The target was a bacterial DUF4783 domain-containing protein.

Target sequence: MNMFYGFLTTLLISFGLSGDIPYATIQRGMETNDAHALVQLGKDKILLQVPGSDGAYPLAQAEMILQSFFQKNPRGTFVFRYKNTKSADGAGTVIGSYVCKGSSYRSTFQFRSGKYETKLESIGIVKE

Starting binder sequence: MSLEEQLEEIKKEYEKVAKEFKKKIKEALKKEKDEEKLEELEEIEQSFTVSYKNVLRLIKIFKKIKDEHKKLILEVARETLKRMKKLKAKL

In silico complex, binder last:
């Protein structure tokens, strides 16, 4: 019983990274194929590139396009290739590999820092 | 070609593409009257602006990152530059 409470407290501390780039959300979103969680990191539109689609889309449309990519490439593993563990200016680039069924996709997330918030501006997923 | 030479090649092409795009989009927006086509041009301009800022950021961090990441950053910059060229070609 006591170990359960200590364990839960540790998990809450881990989720307290919300002021910087949300690395845990990116990895979990990619690996669980949660298109909604990923596009909700944006504001109004996201510049989205996946195989077969490349444009600036409202979040709802970007979600459907990214969901289609995941339906064709389900349950991959996401490995970070570049991330800054300390945010220098609140904006940044995250690059990783999404590996599904022997195919590897370079996945690039670019964030812009505003005065009050950091928001996802673009997602690029291209076959390596 | 060294990684620094590749960066300089990307910078030169980036600046050239941006200058050409800026001229073409300005002329296209000035002469276009159709509301649907104006919306399309504005979407192209927005997509180009995001891609332009992304390449600029990758160029700026190149000198500040560890050598082990430099090749990856150049690959992403080239991909983004290719996207800028495709957007310009729509004009």

All structures and binding outcomes described here were computed, with no affinity measurement behind them.

## Candidate 1: position 69

The first replacement was His69 to Met, in the binder's third helix, where the histidine rested against target Tyr82. Predicted binding was greatly reduced, and the starting design was retained. Methionine only grazed target Arg81, and binder Ile73 also lost contact with Tyr82, suggesting that the histidine ring helped organize the packing around this tyrosine.

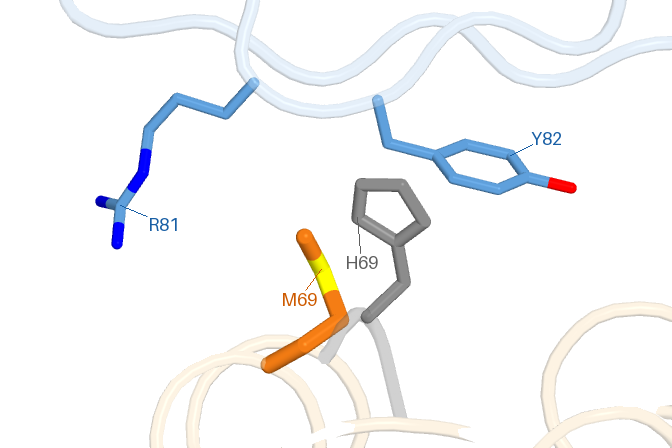
His69 to Met beside target Arg81 and Tyr82, with the old side chain gray, the new one orange and target residues blue. Throughout, dashed lines are the polar contacts of just the one model drawn; some don't hold up in repeat predictions, and the text doesn't count them.

## Candidate 2: positions 54, 76 and 83

This candidate combined Asn54 to Tyr, Val76 to Lys and Arg83 to Asn. On the target, the asparagine had contacted Gln110 and Ser122, the valine Ile95, and the arginine Leu47, Leu48 and Asp54. Computed binding went down sharply, and the set was discarded. The binder could not be placed reliably, so no contacts were available to explain the loss.

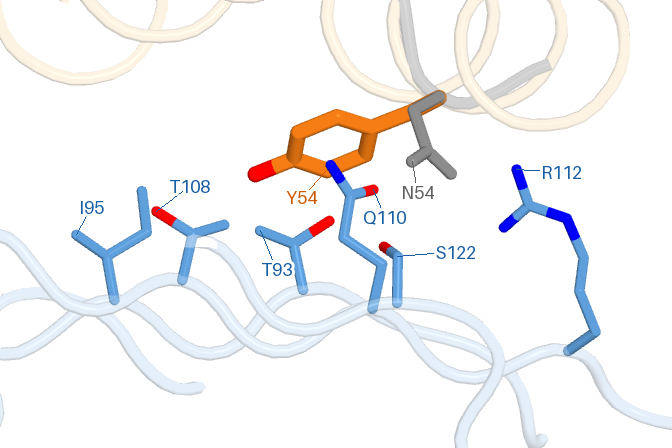
Asn54 to Tyr, laid onto the earlier design's pose, near target Gln110, Arg112 and Ser122.

## Candidate 3: position 54

Asn54 to Arg altered a second-helix residue that lay against target Gln110 and hydrogen-bonded to Ser122. The replacement was predicted to be harmful and was dropped. Arginine bonded to target Gln49 instead, while binder Val50 lost contact with target Glu121. The long, charged side chain probably fitted this polar site poorly.

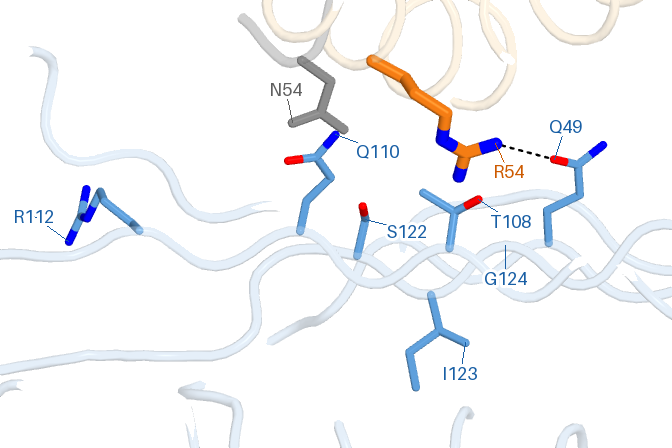
Asn54 to Arg among target Gln49, Gln110, Arg112 and Ser122.

## Candidate 4: position 76

Val76 to Leu added one carbon to a third-helix side chain that sat against target Ile95. The result was expected to be a much weaker binder and was not kept. Leucine still touched Ile95 and also reached target Thr108, so the added contact brought no predicted benefit. The space may suit the compact, branched shape of valine.

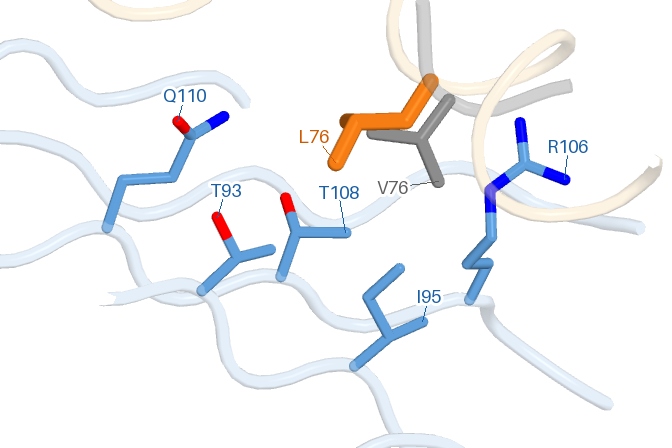
Val76 to Leu facing target Ile95 and Thr108.

## Candidate 5: positions 76 and 79

Val76 to Ser was paired with Glu79 to Arg. The valine had touched target Ile95, and the glutamate had formed a salt bridge with target Arg106. Together they were predicted to be very harmful, leaving the starting design in place. No dependable bound arrangement emerged. Lost nonpolar packing and repulsion from Arg106 were both plausible causes.

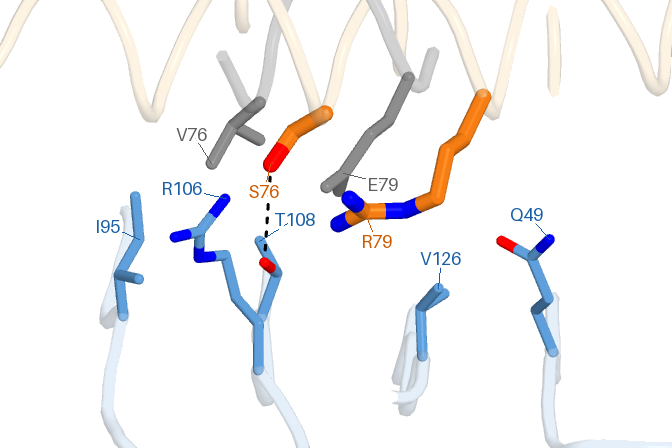
Glu79 to Arg and Val76 to Ser near target Ile95, Arg106 and Val126.

## Candidate 6: positions 53, 57 and 72

The replacements were Lys53 to Leu, Arg57 to Asn and Leu72 to Val. Lys53 had brushed target Arg112; Arg57 had lain on target Ala91 and Gly92, near the like charge of Arg112; and Leu72 had touched target Arg81, Ile95 and Arg106. Predicted binding was greatly reduced, and none was retained.

Leu53 now met target Arg112, and Asn57 kept target Ala91 while hydrogen-bonding to Thr93. Binder Lys60 gained a salt bridge to target Asp89, but Val72 reached only target Ile95. The losses may have outweighed the gains, although no single replacement could be blamed.

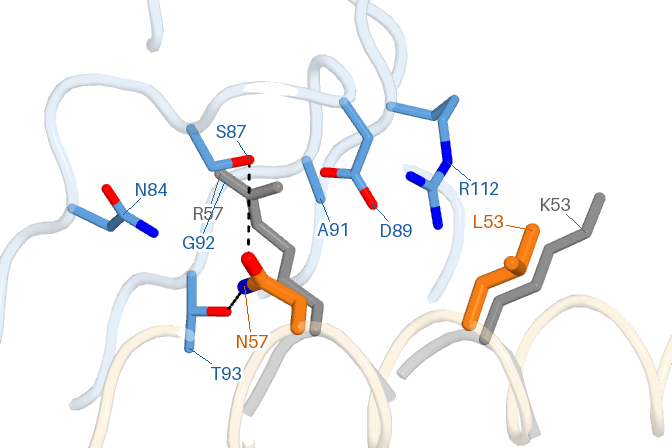
Arg57 to Asn and Lys53 to Leu near target Ala91, Thr93 and Arg112.

## Candidate 7: positions 57 and 72

Arg57 to Thr and Leu72 to Ala shortened the side chain over target Ala91 and Gly92 and the one among target Arg81, Ile95 and Arg106. The pair was expected to hurt considerably and was set aside. Thr57 kept Ala91 and hydrogen-bonded to target Arg112, whereas Ala72 scarcely reached Ile95. New hydrogen bonds from binder Asn54 and His69 apparently could not offset the combined loss of packing.

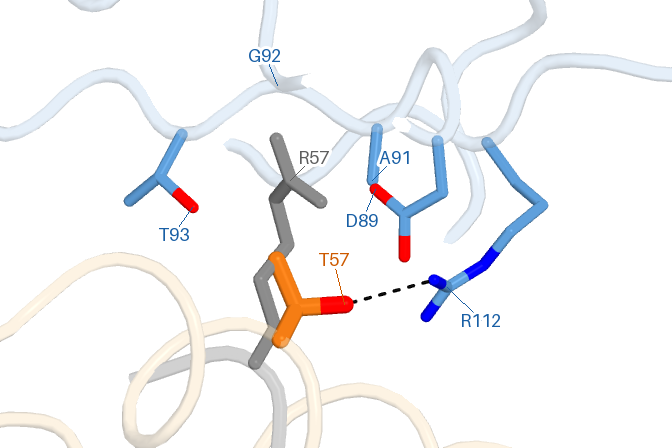
Arg57 to Thr beside target Ala91, Gly92 and Arg112.

## Candidate 8: positions 54 and 65

Asn54 to Gln lengthened the amide that contacted target Gln110 and Ser122, while Ile65 to Val trimmed a loop residue resting on target Tyr82. Predicted binding was improved, and this became the best design so far.

Both residues kept their partners, and Gln54 added a hydrogen bond to target Glu121. Salt bridges also appeared from binder Arg57 to Glu121 and from binder Lys86 to target Asp54. The longer amide may have completed a polar network, though its effect was not separated from that of Val65. Binder Arg83 lost its hydrogen bond to the target Leu48 backbone, as in several rejected candidates, so that bond seemed dispensable.

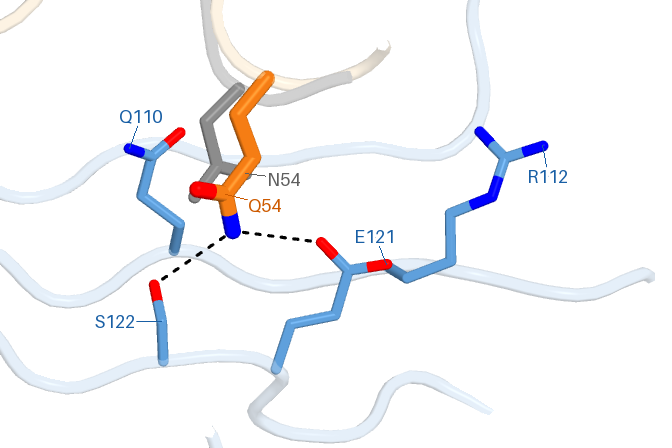
Asn54 to Gln among target Gln110, Glu121 and Ser122.

## Candidate 9: positions 43 and 86

Glu43 to Val and Lys86 to Glu changed residues that formed salt bridges with target Lys45 and Asp54, respectively. Computed binding went down steeply relative to candidate 8, which was retained. Val43 only skimmed target Ala56, and Glu86 found no lasting partner. The binder shifted, and its Gln54 lost the hydrogen bonds to target Glu121 and Ser122. One or both charge pairs probably helped hold the helices in register.

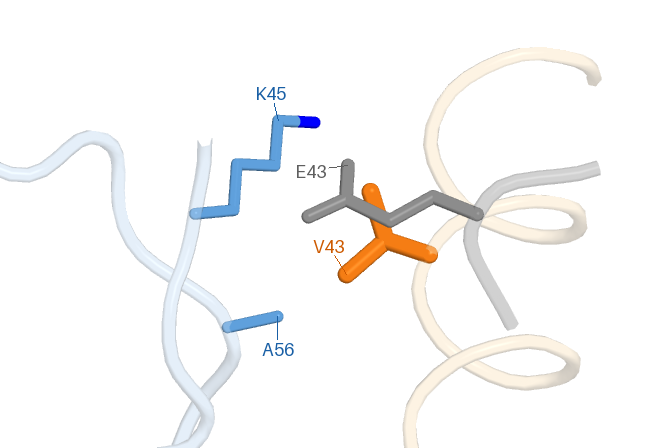
Glu43 to Val near target Lys45 and Ala56.

## Candidate 10: position 83

Arg83 to Trp replaced a third-helix residue that leaned on target Leu47 and paired with the charge of Asp54. This candidate was expected to be a weaker binder and was dropped. Tryptophan covered target Leu47, Asp54 and Gly55, but broader packing by a neutral ring apparently did not repay the missing salt bridge.

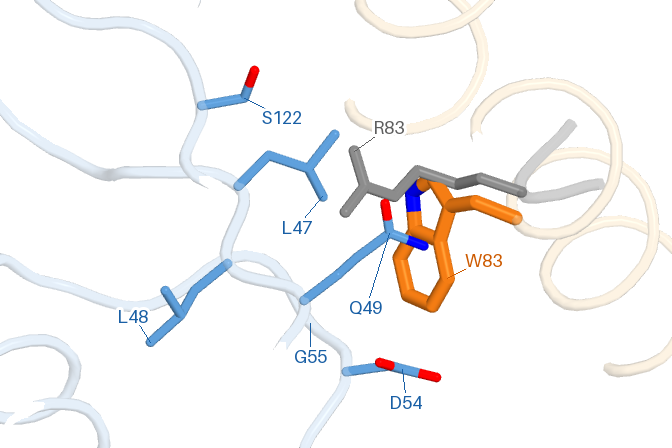
Arg83 to Trp beside target Leu47, Asp54 and Gly55.

## Candidate 11: positions 3, 60 and 80

Leu3 to Pro, Lys60 to Arg and Thr80 to Ile placed one replacement in each helix. The first two positions had no persistent target contact, and Thr80 only brushed target Gln110. Predicted binding was essentially unchanged, so candidate 8 remained the best design so far. The new side chains were equally peripheral, which probably explained the tolerance, although binder Leu58 gained contact with target Thr93.

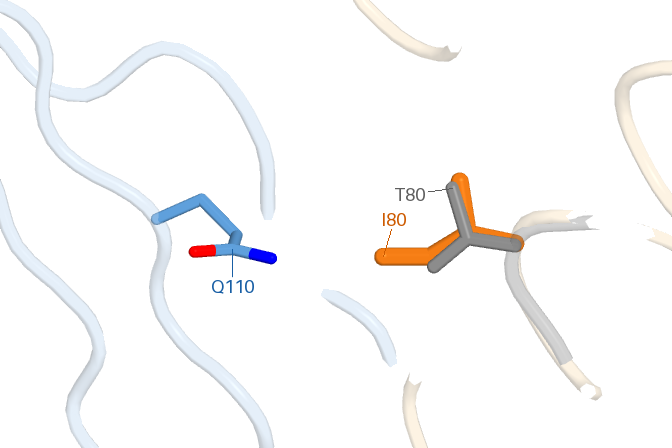
Thr80 to Ile near target Gln110.

## Candidate 12: position 72

Leu72 to Asp put a negative charge where leucine had rested against target Arg81 and Ile95. The replacement was predicted to be helpful and was carried forward. Aspartate retained the Ile95 contact and formed a salt bridge with Arg81. This pairing seemingly outweighed both the nearby negative charge of target Glu128 and the loss of the bridge between binder Glu75 and target Arg106.

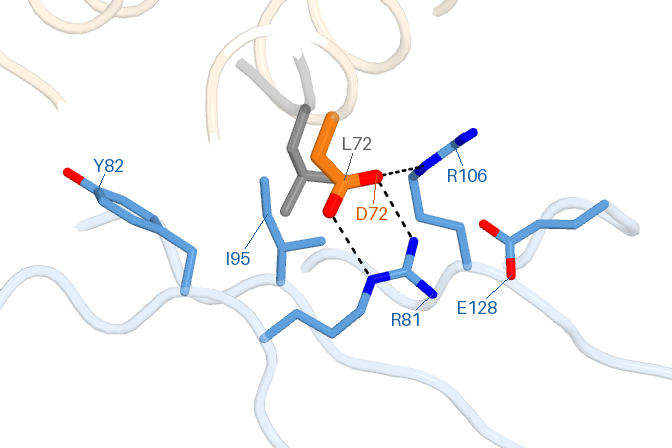
Leu72 to Asp among target Arg81, Ile95 and Glu128.

## Candidate 13: positions 54, 75 and 79

This candidate carried Gln54 to Met, Glu75 to Ala and Glu79 to Ser. Gln54 had hydrogen-bonded to target Gln110, Glu121 and Ser122. Glu75 had touched target Arg106, while Glu79 had formed a salt bridge with it and contacted target Val126. The combination was predicted to be very harmful and was rejected.

Met54 still lay against Gln110 but made no hydrogen bonds. Ala75 stayed against Arg106, which Ser79 hardly reached. Removing polar interactions at two sites probably caused the decline, in unknown proportions.

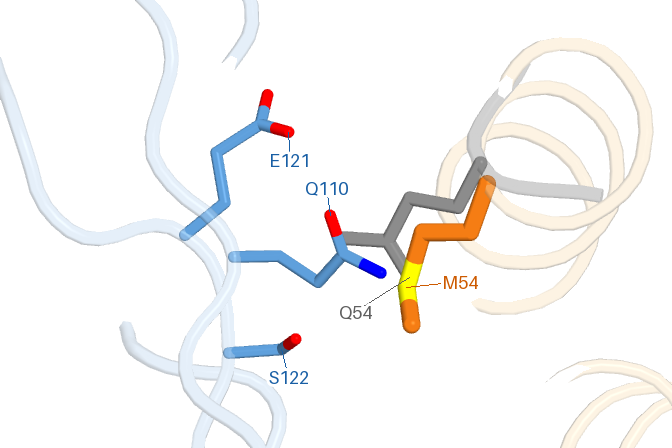
Gln54 to Met facing target Gln110, Glu121 and Ser122.

## Candidate 14: position 50

Val50 to Gln changed a second-helix residue nestled against target Leu47 and Glu121. Computed binding went down, and valine was kept. Glutamine touched Glu121 but not Leu47, and binder Arg57 lost its salt bridge to Glu121. A small nonpolar side chain was probably the better match for the target's leucine.

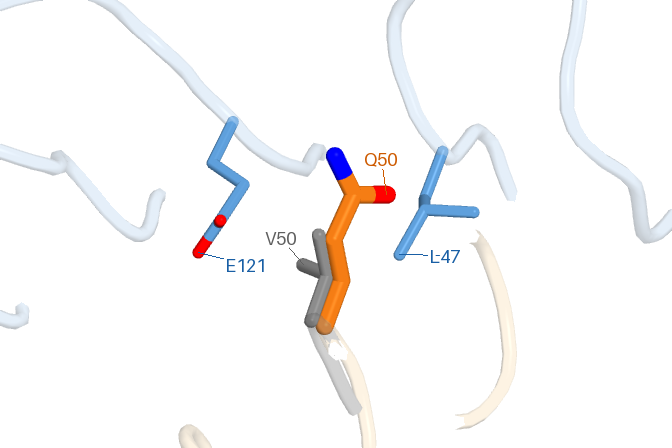
Val50 to Gln beside target Leu47 and Glu121.

## Candidate 15: positions 57, 75 and 80

Arg57 to His, Glu75 to Asp and Thr80 to Ile were made together. Arg57 had contacted target Ala91 and paired with Glu121, Glu75 had rested on target Arg106, and Thr80 had grazed target Gln110. Computed binding went up relative to candidate 12, and all three entered the best design so far.

His57 kept Ala91 and hydrogen-bonded to target Asn84 and Thr93, the latter now also touched by binder Leu58. Asp75 took over the Arg106 salt bridge from binder Glu79, while Ile80 remained marginal. Histidine's compact polar ring may suit this patch, but the gain could be assigned only to the set.

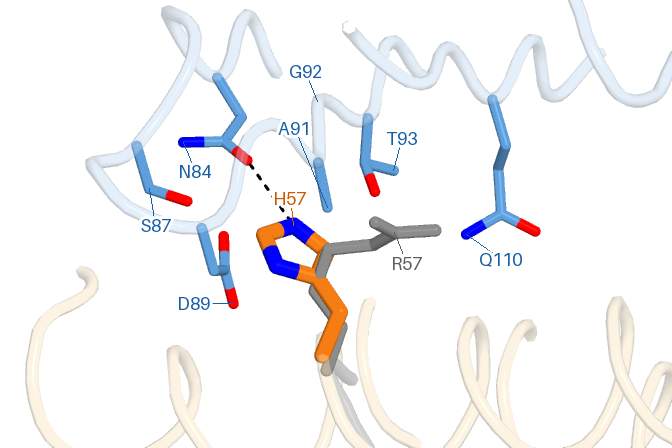
Arg57 to His near target Asn84, Ala91 and Thr93.

## Candidate 16: position 75

Asp75 to Asn exchanged the acid paired with target Arg106 for a neutral amide of similar size. The change was predicted to be harmless but offered no clear gain, so aspartate stayed. Asparagine lay against Arg106 without a salt bridge, implying that this particular charge pair contributed little.

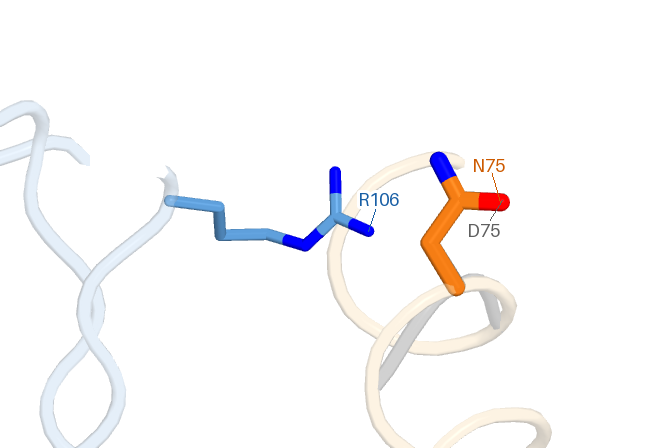
Asp75 to Asn beside target Arg106.

## Candidate 17: position 61

Ile61 to Tyr introduced an aromatic ring where the second helix met target Tyr82. It was expected to hurt substantially and was not adopted. Tyrosine kept that contact and added target Asn84, so the contacts alone did not explain the result. The larger ring may have crowded the binder residues gathered around Tyr82.

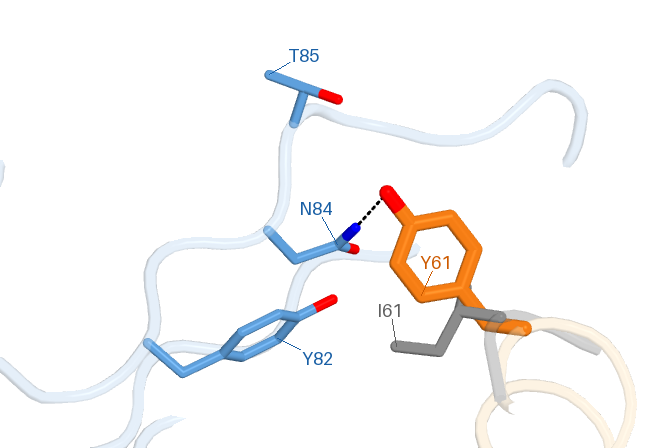
Ile61 to Tyr facing target Tyr82, Asn84 and Thr85.

## Candidate 18: position 76

Val76 to Ser was now made alone, at a valine touching target Ile95 and Thr108. Predicted binding was reduced, and the replacement was discarded. Serine hydrogen-bonded to Thr108 but lost Ile95, suggesting that a polar bond could not substitute for nonpolar packing here.

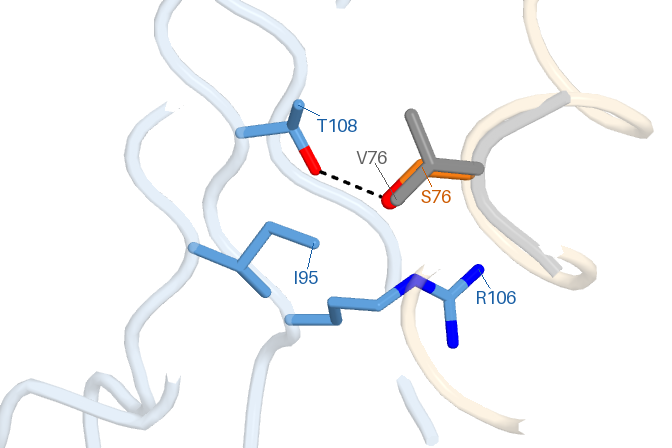
Val76 to Ser near target Ile95, Arg106 and Thr108.

## The final design and the target's preferences

Candidate 15 was the best overall and was expected to be a much stronger binder than the starting design. It carried Asn54 to Gln, Arg57 to His, Ile65 to Val, Leu72 to Asp, Glu75 to Asp and Thr80 to Ile.

Final binder sequence: MSLEEQLEEIKKEYEKVAKEFKKKIKEALKKEKDEEKLEELEEIEQSFTVSYKQVLHLIKIFKKVKDEHKKDILDVAREILKRMKKLKAKL

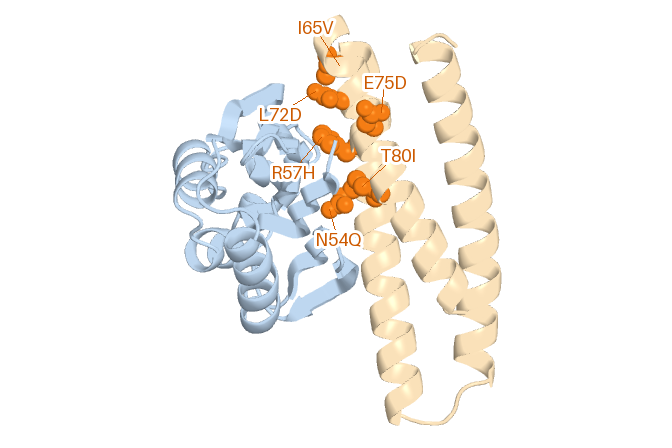
The final complex, with the target pale blue, the binder pale orange and side chains that differ from the start as orange spheres.

The predictions favored a binder that laid its second and third helices across the target's strands with closely sized side chains. Compact nonpolar residues were preferred at Val50, against target Leu47, and at Val76, against target Ile95 and Thr108. Target Tyr82 was surrounded by binder Ile61, Val65, His69 and Ile73. At the polar sites, the favored combinations included Gln54, bonding to target Glu121 and Ser122, and His57, bonding to target Asn84 and Thr93, although neither was introduced alone.

Complementary charge was favored most clearly at Asp72, opposite target Arg81, and Arg83, opposite target Asp54. Binder Glu43 and Lys86, facing target Lys45 and Asp54, were supported only as a pair, and the charge at binder position 75 appeared optional. Within the binder, the predictions argued against extra bulk at positions 61 and 76, polar residues at 50 and 76, arginine at 54, methionine at 69, and trading the salt bridge at 83 for aromatic packing.